Changing a nanobody against biotin carboxyl carrier protein, one round at a time

Target, biotin carboxyl carrier protein of acetyl-CoA carboxylase from Alphaproteobacteria: MANKFDINSELVKKLADLLDETGLSEIEFESTGRRIRVARSIGGAVPAVTVASPASAAATPMSPVTSDAESSAEQRRGTPITSPMVGTIFLSPEPGAEPFIQVGDTISEGQTVMLIEAMKTYNPVRATKSGKVVQIFVEDSTPVEFDEELLLVE
Starting binder, a nanobody: QVQLQESGGGLVQAGGSLRLSCAASGNIGRILNSGWYRQAPGKEREFVAGINIRGGTDYADSVKGRFTISRDNAKNTVYLQMNSLKPEDTAVYYCAVKDIGGRDPGEPYGYWGQGTQVTVSS

Predicted structure:
């Protein structure tokens, strides 16, 4: 039923257009006993790695990986090492030098795995756990946020 | 134990030059950041110059064009060449470094020297 109770359809359309136009993540309209919530993932561009799956857009605690085929543990196994601060990640100590680590390397807790630069100073990023590097999520010279996952250790 | 040994301070006339040195010794790893700070009596410590592991330099506006920071990685030594000195450059100058072993994220330096006095007379 068109919900005769509430709606100025023009208002709803205007709100929807505004949501789309302004890039807001959510707008809620409520009228007489009925509530309409329009929400979308704003993330701007879905992050390049977001795997166009619903899970990638999710901040919700839902099934995180849609491709957890035989066992999500296989793709999710291990402990991520995260960035201790906002800055720019470097995988090697100097331009042209060998990276600190590569996929397949075994690393020890406390071992420096990357550098992070902010305000022209460098800080080591250290492994919080010993193990084998399974995946590196970041590229050299790229910006990262606090707590952004940098690599996965198994 | 890491020690930072500063040298090169002293008394100089305005317009003169000094070169400060800071040698790091002891169980120090690869140096990521090196820098100089200064503190005049009754004032807060302020940044003077810094140099990082990738060769990037930064200077306080008050010293740009007059001071040059450099380093010698083989000697674990950082230098501050101070030219065209002014009376307002009078202060205790502190060396600071952070090596790859530093454990305080977000802190640019983990070791500090005891300071060397620079006095510029008018």
């Amino acid at each position: 039923m068109a919900n005769k109770f509430d709606i100025n359809s023009e208002l709803v359309k205007k709100l929807a257009d505004l949501l789309d136009e302004t890039g807001l993540s959510e707008i809620e309209f409520e009228s007489t006993g009925r509530r309409i919530r329009v929400a979308r993932s704003i993330g701007g561009a879905v992050p390049a790695v977001t795997v166009a799956s619903p899970a990638s857009a999710a901040a919700t605690p839902m099934s995180p990986v849609t491709s957890d085929a035989e066992s999500s543990a296989e793709q999710r196994r291990g402990t991520p090492i995260t960035s201790p601060m906002v800055g720019t990640i470097f995988l090697s100590p100097e331009p042209g030098a060998e990276p600190f680590i590569q996929v397949g390397d075994t690393i020890s807790e406390g071992q420096t795995v990357m550098l992070i630069e902010a305000m022209k100073t460098y800080n080591p990023v250290r492994a919080t756990k010993s193990g084998k590097v399974v995946q590196i999520f970041v590229e050299d010279s790229t910006p990262v946020e606090f707590d952004e996952e940098l690599l996965l250790v198994e | 134990q890491v020690q930072l040994q500063e040298s090169g301070g002293g008394l100089v006339q305005a317009g003169g030059s000094l070169r400060l040195s800071c040698a790091a010794s002891g169980n120090i790893g690869r140096i990521l950041n090196s820098g100089w700070y200064r503190q005049a009596p009754g004032k807060e410590r302020e940044f003077v110059a810094g140099i990082n592991i990738r060769g990037g330099t930064d200077y306080a506006d008050s010293v740009k064009g007059r001071f040059t920071i450099s380093r010698d990685n083989a000697k674990n030594t950082v230098y501050l060449q101070m030219n065209s000195l002014k009376p307002e450059d009078t202060a205790v100058y502190y060396c600071a470094v952070k090596d790859i072993g530093g454990r305080d994220p977000g802190e640019p330096y983990g070791y500090w020297g005891q300071g060397t006095q620079v006095t510029v007379s008018s």

Residues were numbered sequentially along each chain. The target carries biotin on a lysine, K120 here. The binder's site ran over the strand residues L115, T121, Y122, N123, P124 and R126, with loop residues such as P93, E94 and K120 beside them. It mixed greasy, aromatic and charged surface.

At the start, L32 and N33 in CDR1 covered L115 and the T121 to P124 stretch. In CDR2, I53 and R54 reached P93, E94 and Y122. In CDR3, K98 hydrogen-bonded to N123, I100 lay against F100 and T112, and P108 rested on T121. All structures and outcomes here were computed, not measured, so experiments might disagree.

Round one paired the mutations I53R and I100V. In CDR2, I53 had packed on the target's P93 and Y122; in CDR3, I100 had packed on F100 and T112, with a backbone hydrogen bond to R126. The double mutant was predicted to bind far worse, and the parent sequence stayed. The model gave no reliable placement, so no new contacts could be read. A likely factor was the charge of arginine where a greasy residue had met P93 and Y122.

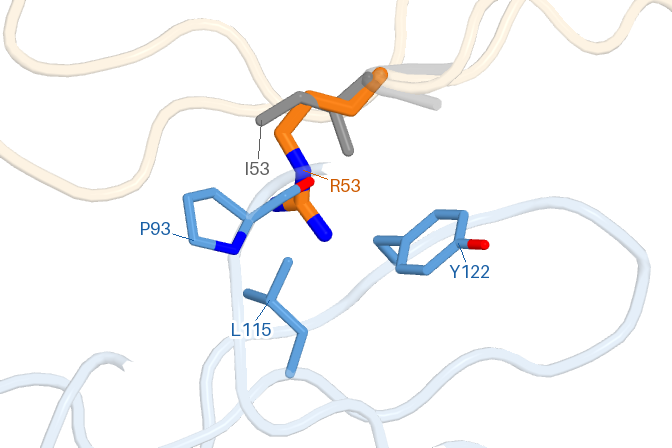
Close-up of I53R laid onto the earlier design's pose, with the old side chain gray, the new one orange and target residues P93, L115 and Y122 blue. Here and below, any dashes link polar atoms that lie close in one sampled model; the description keeps to bonds found in a majority of the models.

Round two brought L32I in CDR1 and N52D in CDR2. L32 had nestled among L115, Y122, N123 and P124, while N52 had packed on Y122 and hydrogen-bonded through its side chain to the backbone of K120. By the score, this pair was vastly inferior, and the parent sequence was kept. Again the pose was unreliable. Isoleucine is as greasy as leucine, and aspartate's negative charge should not clash with K120, so simple chemistry left the size of the drop unexplained.

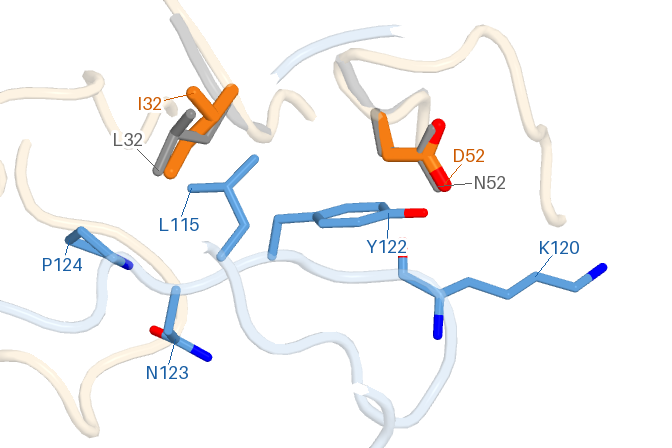
Close-up of L32I and N52D laid onto the earlier design's pose, with target residues L115, K120, Y122, N123 and P124.

Round three combined N52T with R103P. N52 had the contacts just described; R103, in CDR3, had sat near the target's R126, positive beside positive. In silico, the double mutant outperformed its parent and became the new parent sequence. T52 still packed on Y122 but lost the hydrogen bond to K120, and P103 made no lasting contact. Backbone hydrogen bonds from T57 to K120 and from G101 to R126 also went. Removing the like charge near R126 may have helped, though the two mutations were never separated.

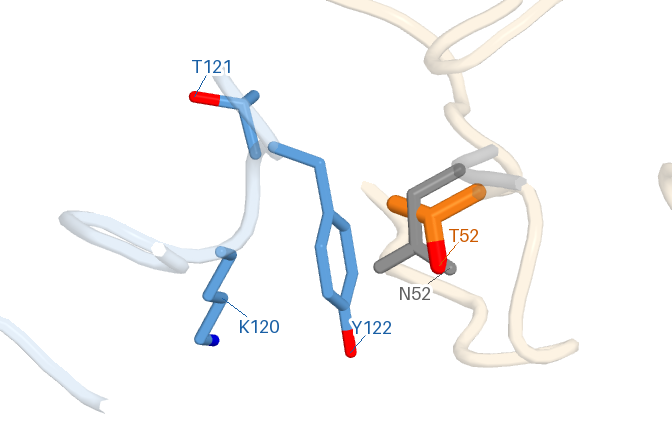
Close-up of N52T, with target residues K120, T121 and Y122.

Round four tested R30N in CDR1 and P108W in CDR3. In the new parent, R30 packed on P93 and formed a salt bridge with E94, and P108 packed on T121. Predicted affinity was much lower, so neither mutation was carried forward. The model did not settle on a binding position. Neutral asparagine cannot replace the salt bridge, and tryptophan is far bulkier than proline; either could have contributed.

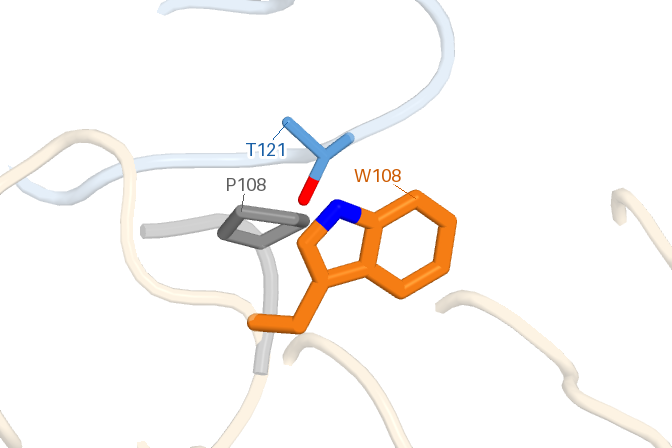
Close-up of P108W, with target residue T121.

Round five joined I100T and G106T, both in CDR3. I100 had its packing on F100 and T112 and its backbone bond to R126; G106 had only brushed N123. The variant underperformed heavily in silico, and the parent sequence stood. T100 kept the backbone bond to R126, added one to T112 and still packed there, but lost F100. T106 gained packing on M85. The likely cost was swapping a greasy side chain for a smaller, more polar one beside F100.

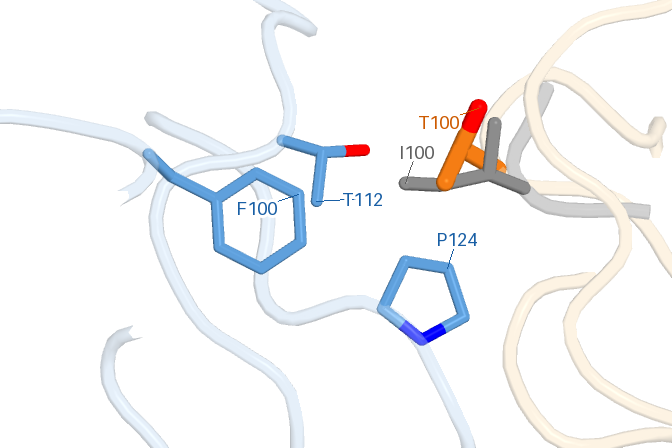
Close-up of I100T, with target residues F100, T112 and P124.

Round six paired R54K in CDR2 with P105R in CDR3. R54 had packed on F90, E94, P95 and Y122, and its side chain had hydrogen-bonded to the backbone of S92. P105 had made slight contact with N123. This version was predicted to bind worse and was dropped. K54 held on to F90, Y122 and the S92 bond but lost E94 and P95, while R105 found no stable partner. Lysine kept the positive charge, so the lost packing is the likelier reason.

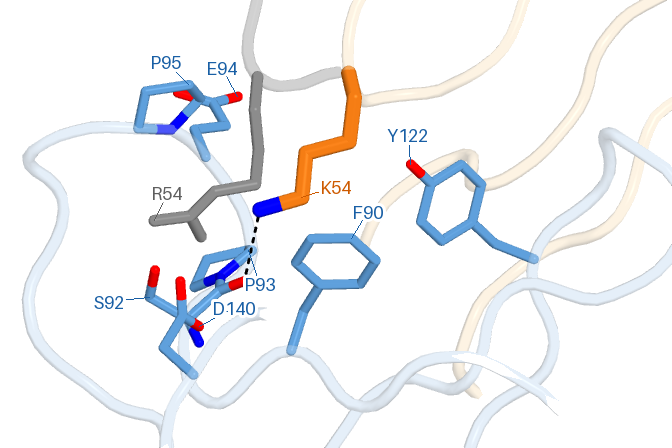
Close-up of R54K, with target residues F90, S92, P93, E94, P95, Y122 and D140.

Round seven took N33G in CDR1 with P108V in CDR3. N33 had packed on T121 and hydrogen-bonded through its side chain to the backbone of Y122; P108 had packed on T121. The result was far inferior by the score, leaving the parent unchanged. No trustworthy pose emerged. Glycine has no side chain with which to make N33's hydrogen bond, a plausible part of the loss.

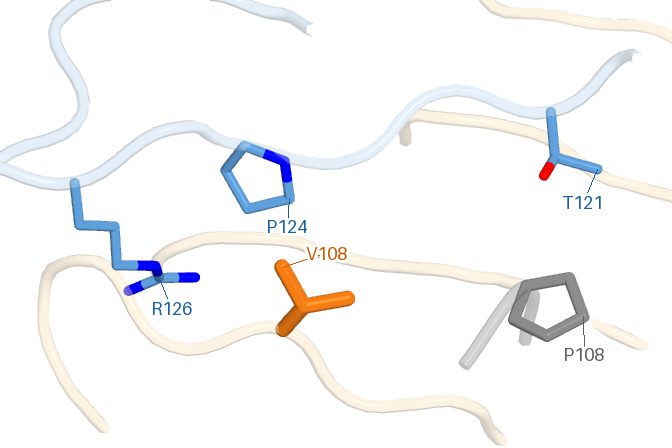
Close-up of P108V laid onto the earlier design's pose, with target residues T121, P124 and R126.

Round eight changed CDR1 twice, with I28L and R30G. I28 had no steady partner on the target, whereas R30 had P93 and its salt bridge with E94. Predicted affinity fell sharply, and the parent sequence was retained. L28 still touched nothing consistently, and G30 lost both partners. Glycine offers no side chain to P93 or E94, which may account for some of the fall.

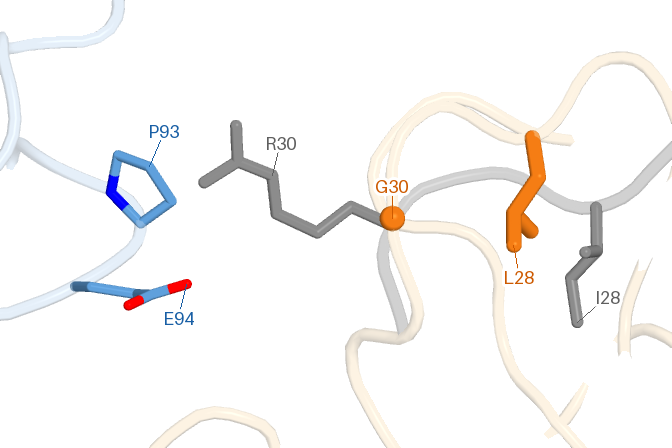
Close-up of R30G and I28L, with target residues P93 and E94.

Round nine made G101A and E107M in CDR3. G101 had grazed R126, and E107 had grazed N123. The score hardly moved, and the parent sequence stayed in place. A101 and M107 made the same light contacts as before, which fits the flat result.

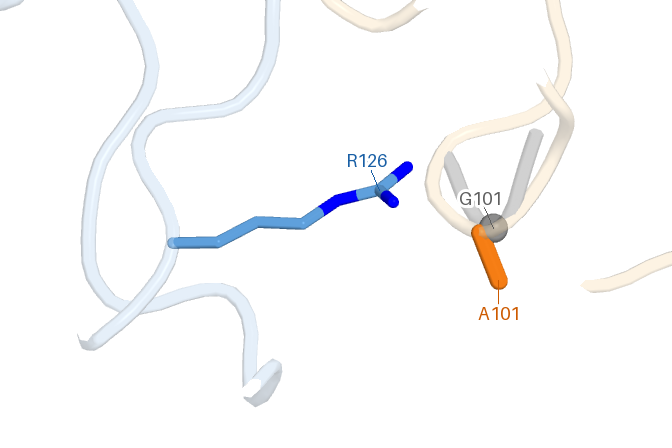
Close-up of G101A, with target residue R126.

Round ten returned to that loop with G101L and P108T. G101 again had only light contact with R126, and P108 had its packing on T121. The pair was predicted to bind worse, so the parent sequence held. L101 did no more than G101 had, and T108 only skimmed T121. Elsewhere N73 gained a hydrogen bond to E94, while D58 lost its packing on K120. The weaker hold on T121 may have mattered, but the mutations were not tested apart.

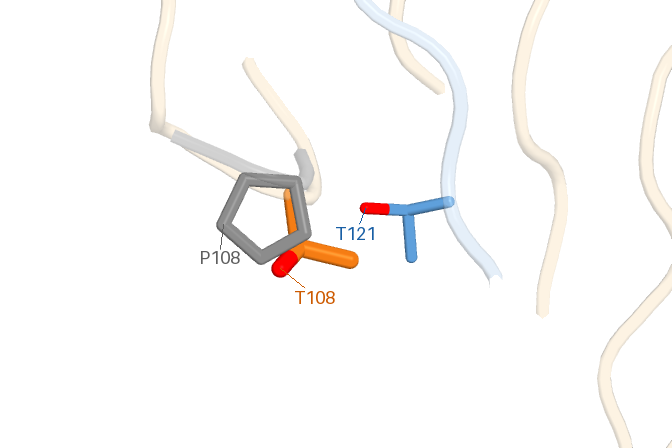
Close-up of P108T, with target residue T121.

Round eleven set N33S in CDR1 beside I53Y in CDR2. N33 had packed on T121 and bonded to the backbone of Y122; I53 had packed on P93, E94 and Y122. The variant did far worse by the score and was not kept. Its pose was too uncertain to compare contacts. Tyrosine is much larger than isoleucine and may not have fitted there.

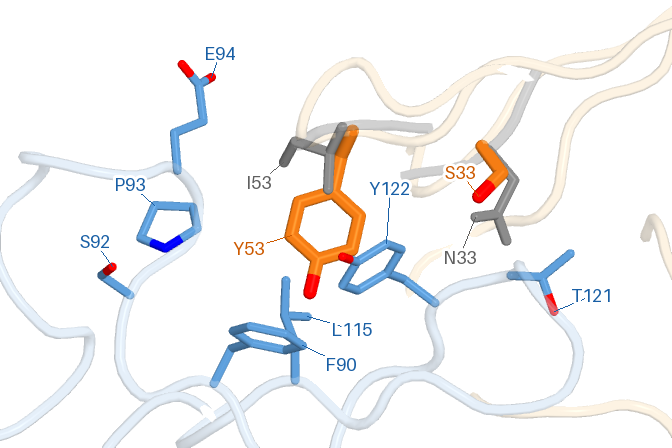
Close-up of I53Y and N33S laid onto the earlier design's pose, with target residues F90, S92, P93, E94, L115, T121 and Y122.

Round twelve altered two CDR3 neighbors, P105S and G106L, each of which had only brushed N123. Predicted affinity was higher, and both mutations passed into the parent sequence. S105 touched N123 as lightly as before, but L106 now packed on P84 and made a backbone hydrogen bond to N123. A greasy side chain against a proline is a sensible source of the gain.

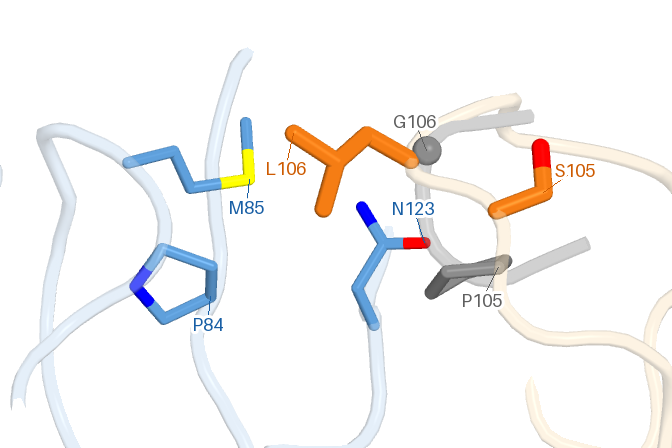
Close-up of G106L and P105S, with target residues P84, M85 and N123.

Round thirteen tried K98H and L106Q in CDR3. K98 had hydrogen-bonded to N123, and L106 had the contacts with P84 and N123 just gained. In silico, this double mutant underperformed by a wide margin, and the parent remained. H98 lost the hydrogen bond and merely skirted Y122, N123 and P124; Q106 held nothing steadily, and P108 came away from T121. Polar glutamine is a poorer match than leucine for P84, though K98H may share the blame.

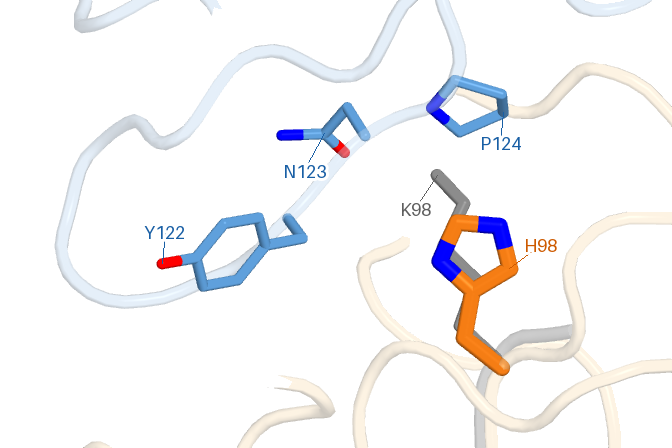
Close-up of K98H, with target residues Y122, N123 and P124.

Round fourteen combined N33G in CDR1 with T52D in CDR2. N33 had packed on T121 and Y122 and bonded to the backbone of Y122; T52 had packed on Y122. The variant was predicted to bind much worse and was set aside. G33 had no lasting contact, while D52 stayed on Y122. D104 gained R126, but D58, L106 and P108 lost K120, P84 and T121 respectively. The missing asparagine side chain is again a reasonable suspect.

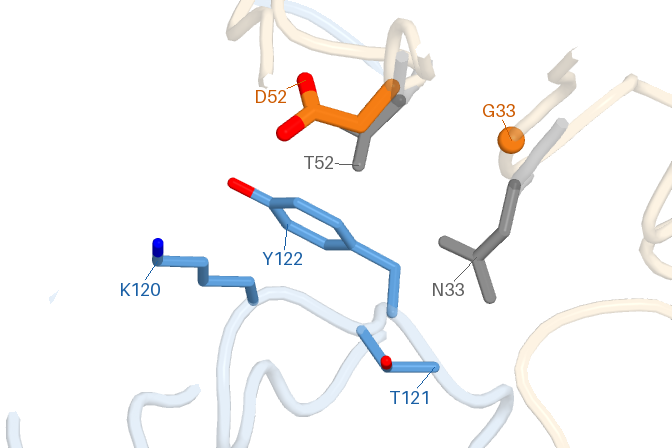
Close-up of T52D and N33G, with target residues K120, T121 and Y122.

Round fifteen carried L32Y in CDR1 and I53M in CDR2. L32 had packed on L115, Y122, N123 and P124, and I53 on P93, E94 and Y122. Scored against its parent, the pair was greatly inferior, and the parent sequence continued. The model offered no dependable pose. Tyrosine is bulkier and more polar than leucine, which may have suited L115 poorly.

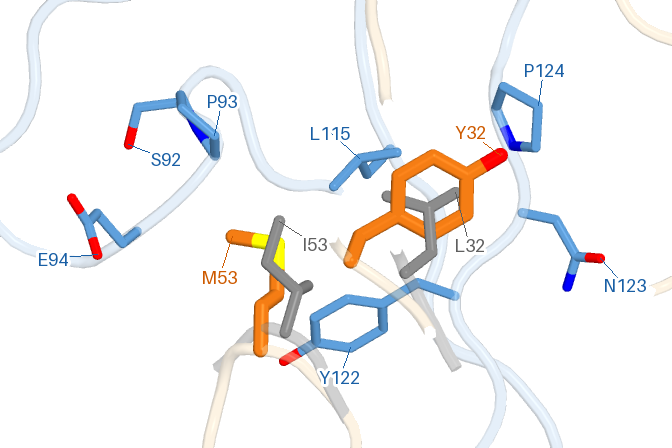
Close-up of L32Y and I53M, with target residues S92, P93, E94, L115, Y122, N123 and P124.

Round sixteen introduced K98Y and G102D in CDR3. K98 had its hydrogen bond to N123, and G102 a backbone hydrogen bond to R126. Predicted affinity dropped steeply; the parent sequence was unchanged. With the pose unresolved, the contacts could not say why. Tyrosine lacks lysine's charge and is a very different shape, one possible factor.

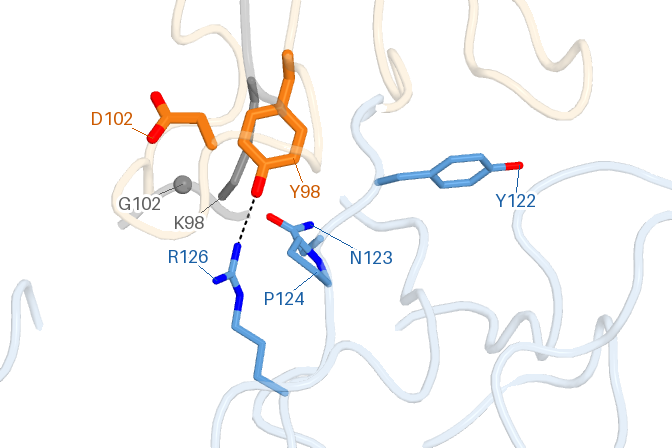
Close-up of K98Y and G102D, with target residues Y122, N123, P124 and R126.

Round seventeen put serine at two greasy positions, L32S in CDR1 and L106S in CDR3. L32 had its packing on L115, Y122, N123 and P124; L106 had P84 and the backbone bond to N123. The double mutant was predicted to bind far worse and went no further. No reliable pose was found. Small, polar serine could not replace the greasy surface of either leucine.

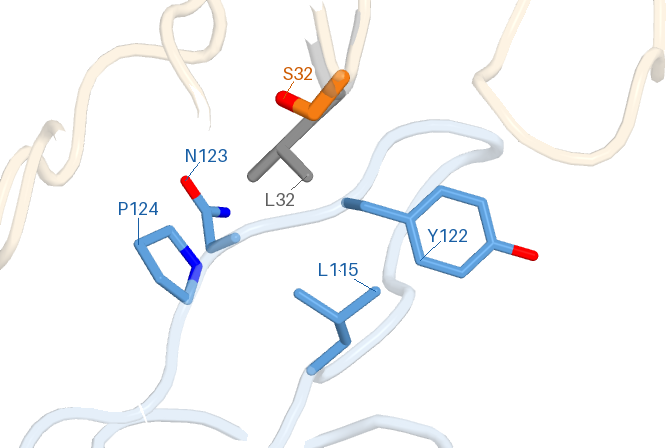
Close-up of L32S laid onto the earlier design's pose, with target residues L115, Y122, N123 and P124.

Round eighteen made R30L in CDR1 and T52A in CDR2. R30 now packed on P93, without the earlier salt bridge, and T52 packed on Y122. The pair was superior by the score and became the parent sequence. L30 only lightly touched P93, and A52 stayed on Y122. These contacts do not explain the gain; smaller, nonpolar alanine may simply suit the aromatic Y122.

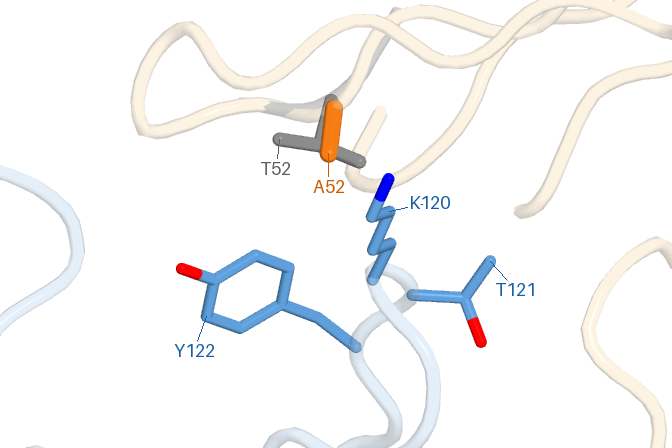
Close-up of T52A, with target residues K120, T121 and Y122.

That last parent was the best design overall, predicted to bind far better than the start. It differed by R30L, N52A, R103P, P105S and G106L.

Final binder: QVQLQESGGGLVQAGGSLRLSCAASGNIGLILNSGWYRQAPGKEREFVAGIAIRGGTDYADSVKGRFTISRDNAKNTVYLQMNSLKPEDTAVYYCAVKDIGGPDSLEPYGYWGQGTQVTVSS

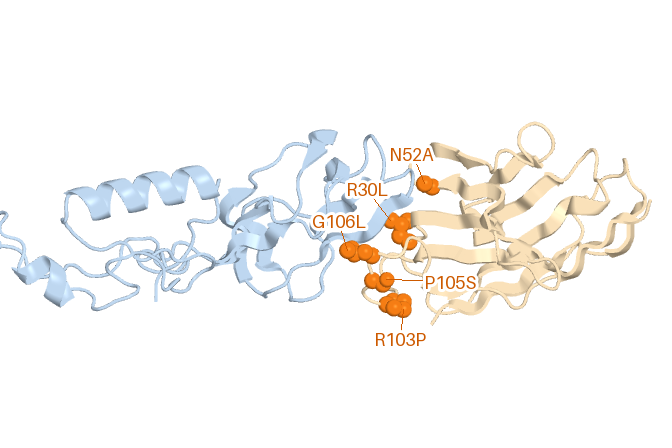
The whole final complex, target pale blue and binder pale orange, with the side chains that differ from the start as orange spheres.

What, then, do the predictions say this target wants? They favor a greasy leucine at 32 against L115 and Y122, asparagine at 33 to bond to the backbone of Y122, and isoleucine at 53 beside P93 and Y122. Arginine at 54 looks better than lysine. In CDR3 they favor lysine at 98 for N123, isoleucine at 100 for F100 and T112, leucine at 106 for P84, and proline at 108 on T121. Every replacement tried at these positions, once those residues were in place, came in a pair that lost, so the blame at any single position remains uncertain.

Other positions were more forgiving. Position 52 went from asparagine to threonine to alanine within improving pairs, while aspartate there appeared only in losing ones. Leucine was accepted at 30, where asparagine and glycine sat in losing pairs, and 101 took alanine without harm. The predictions advise against polar or charged swaps at the greasy contacts, against stripping the side chain from N33, and against placing positive charge near R126 without a partner.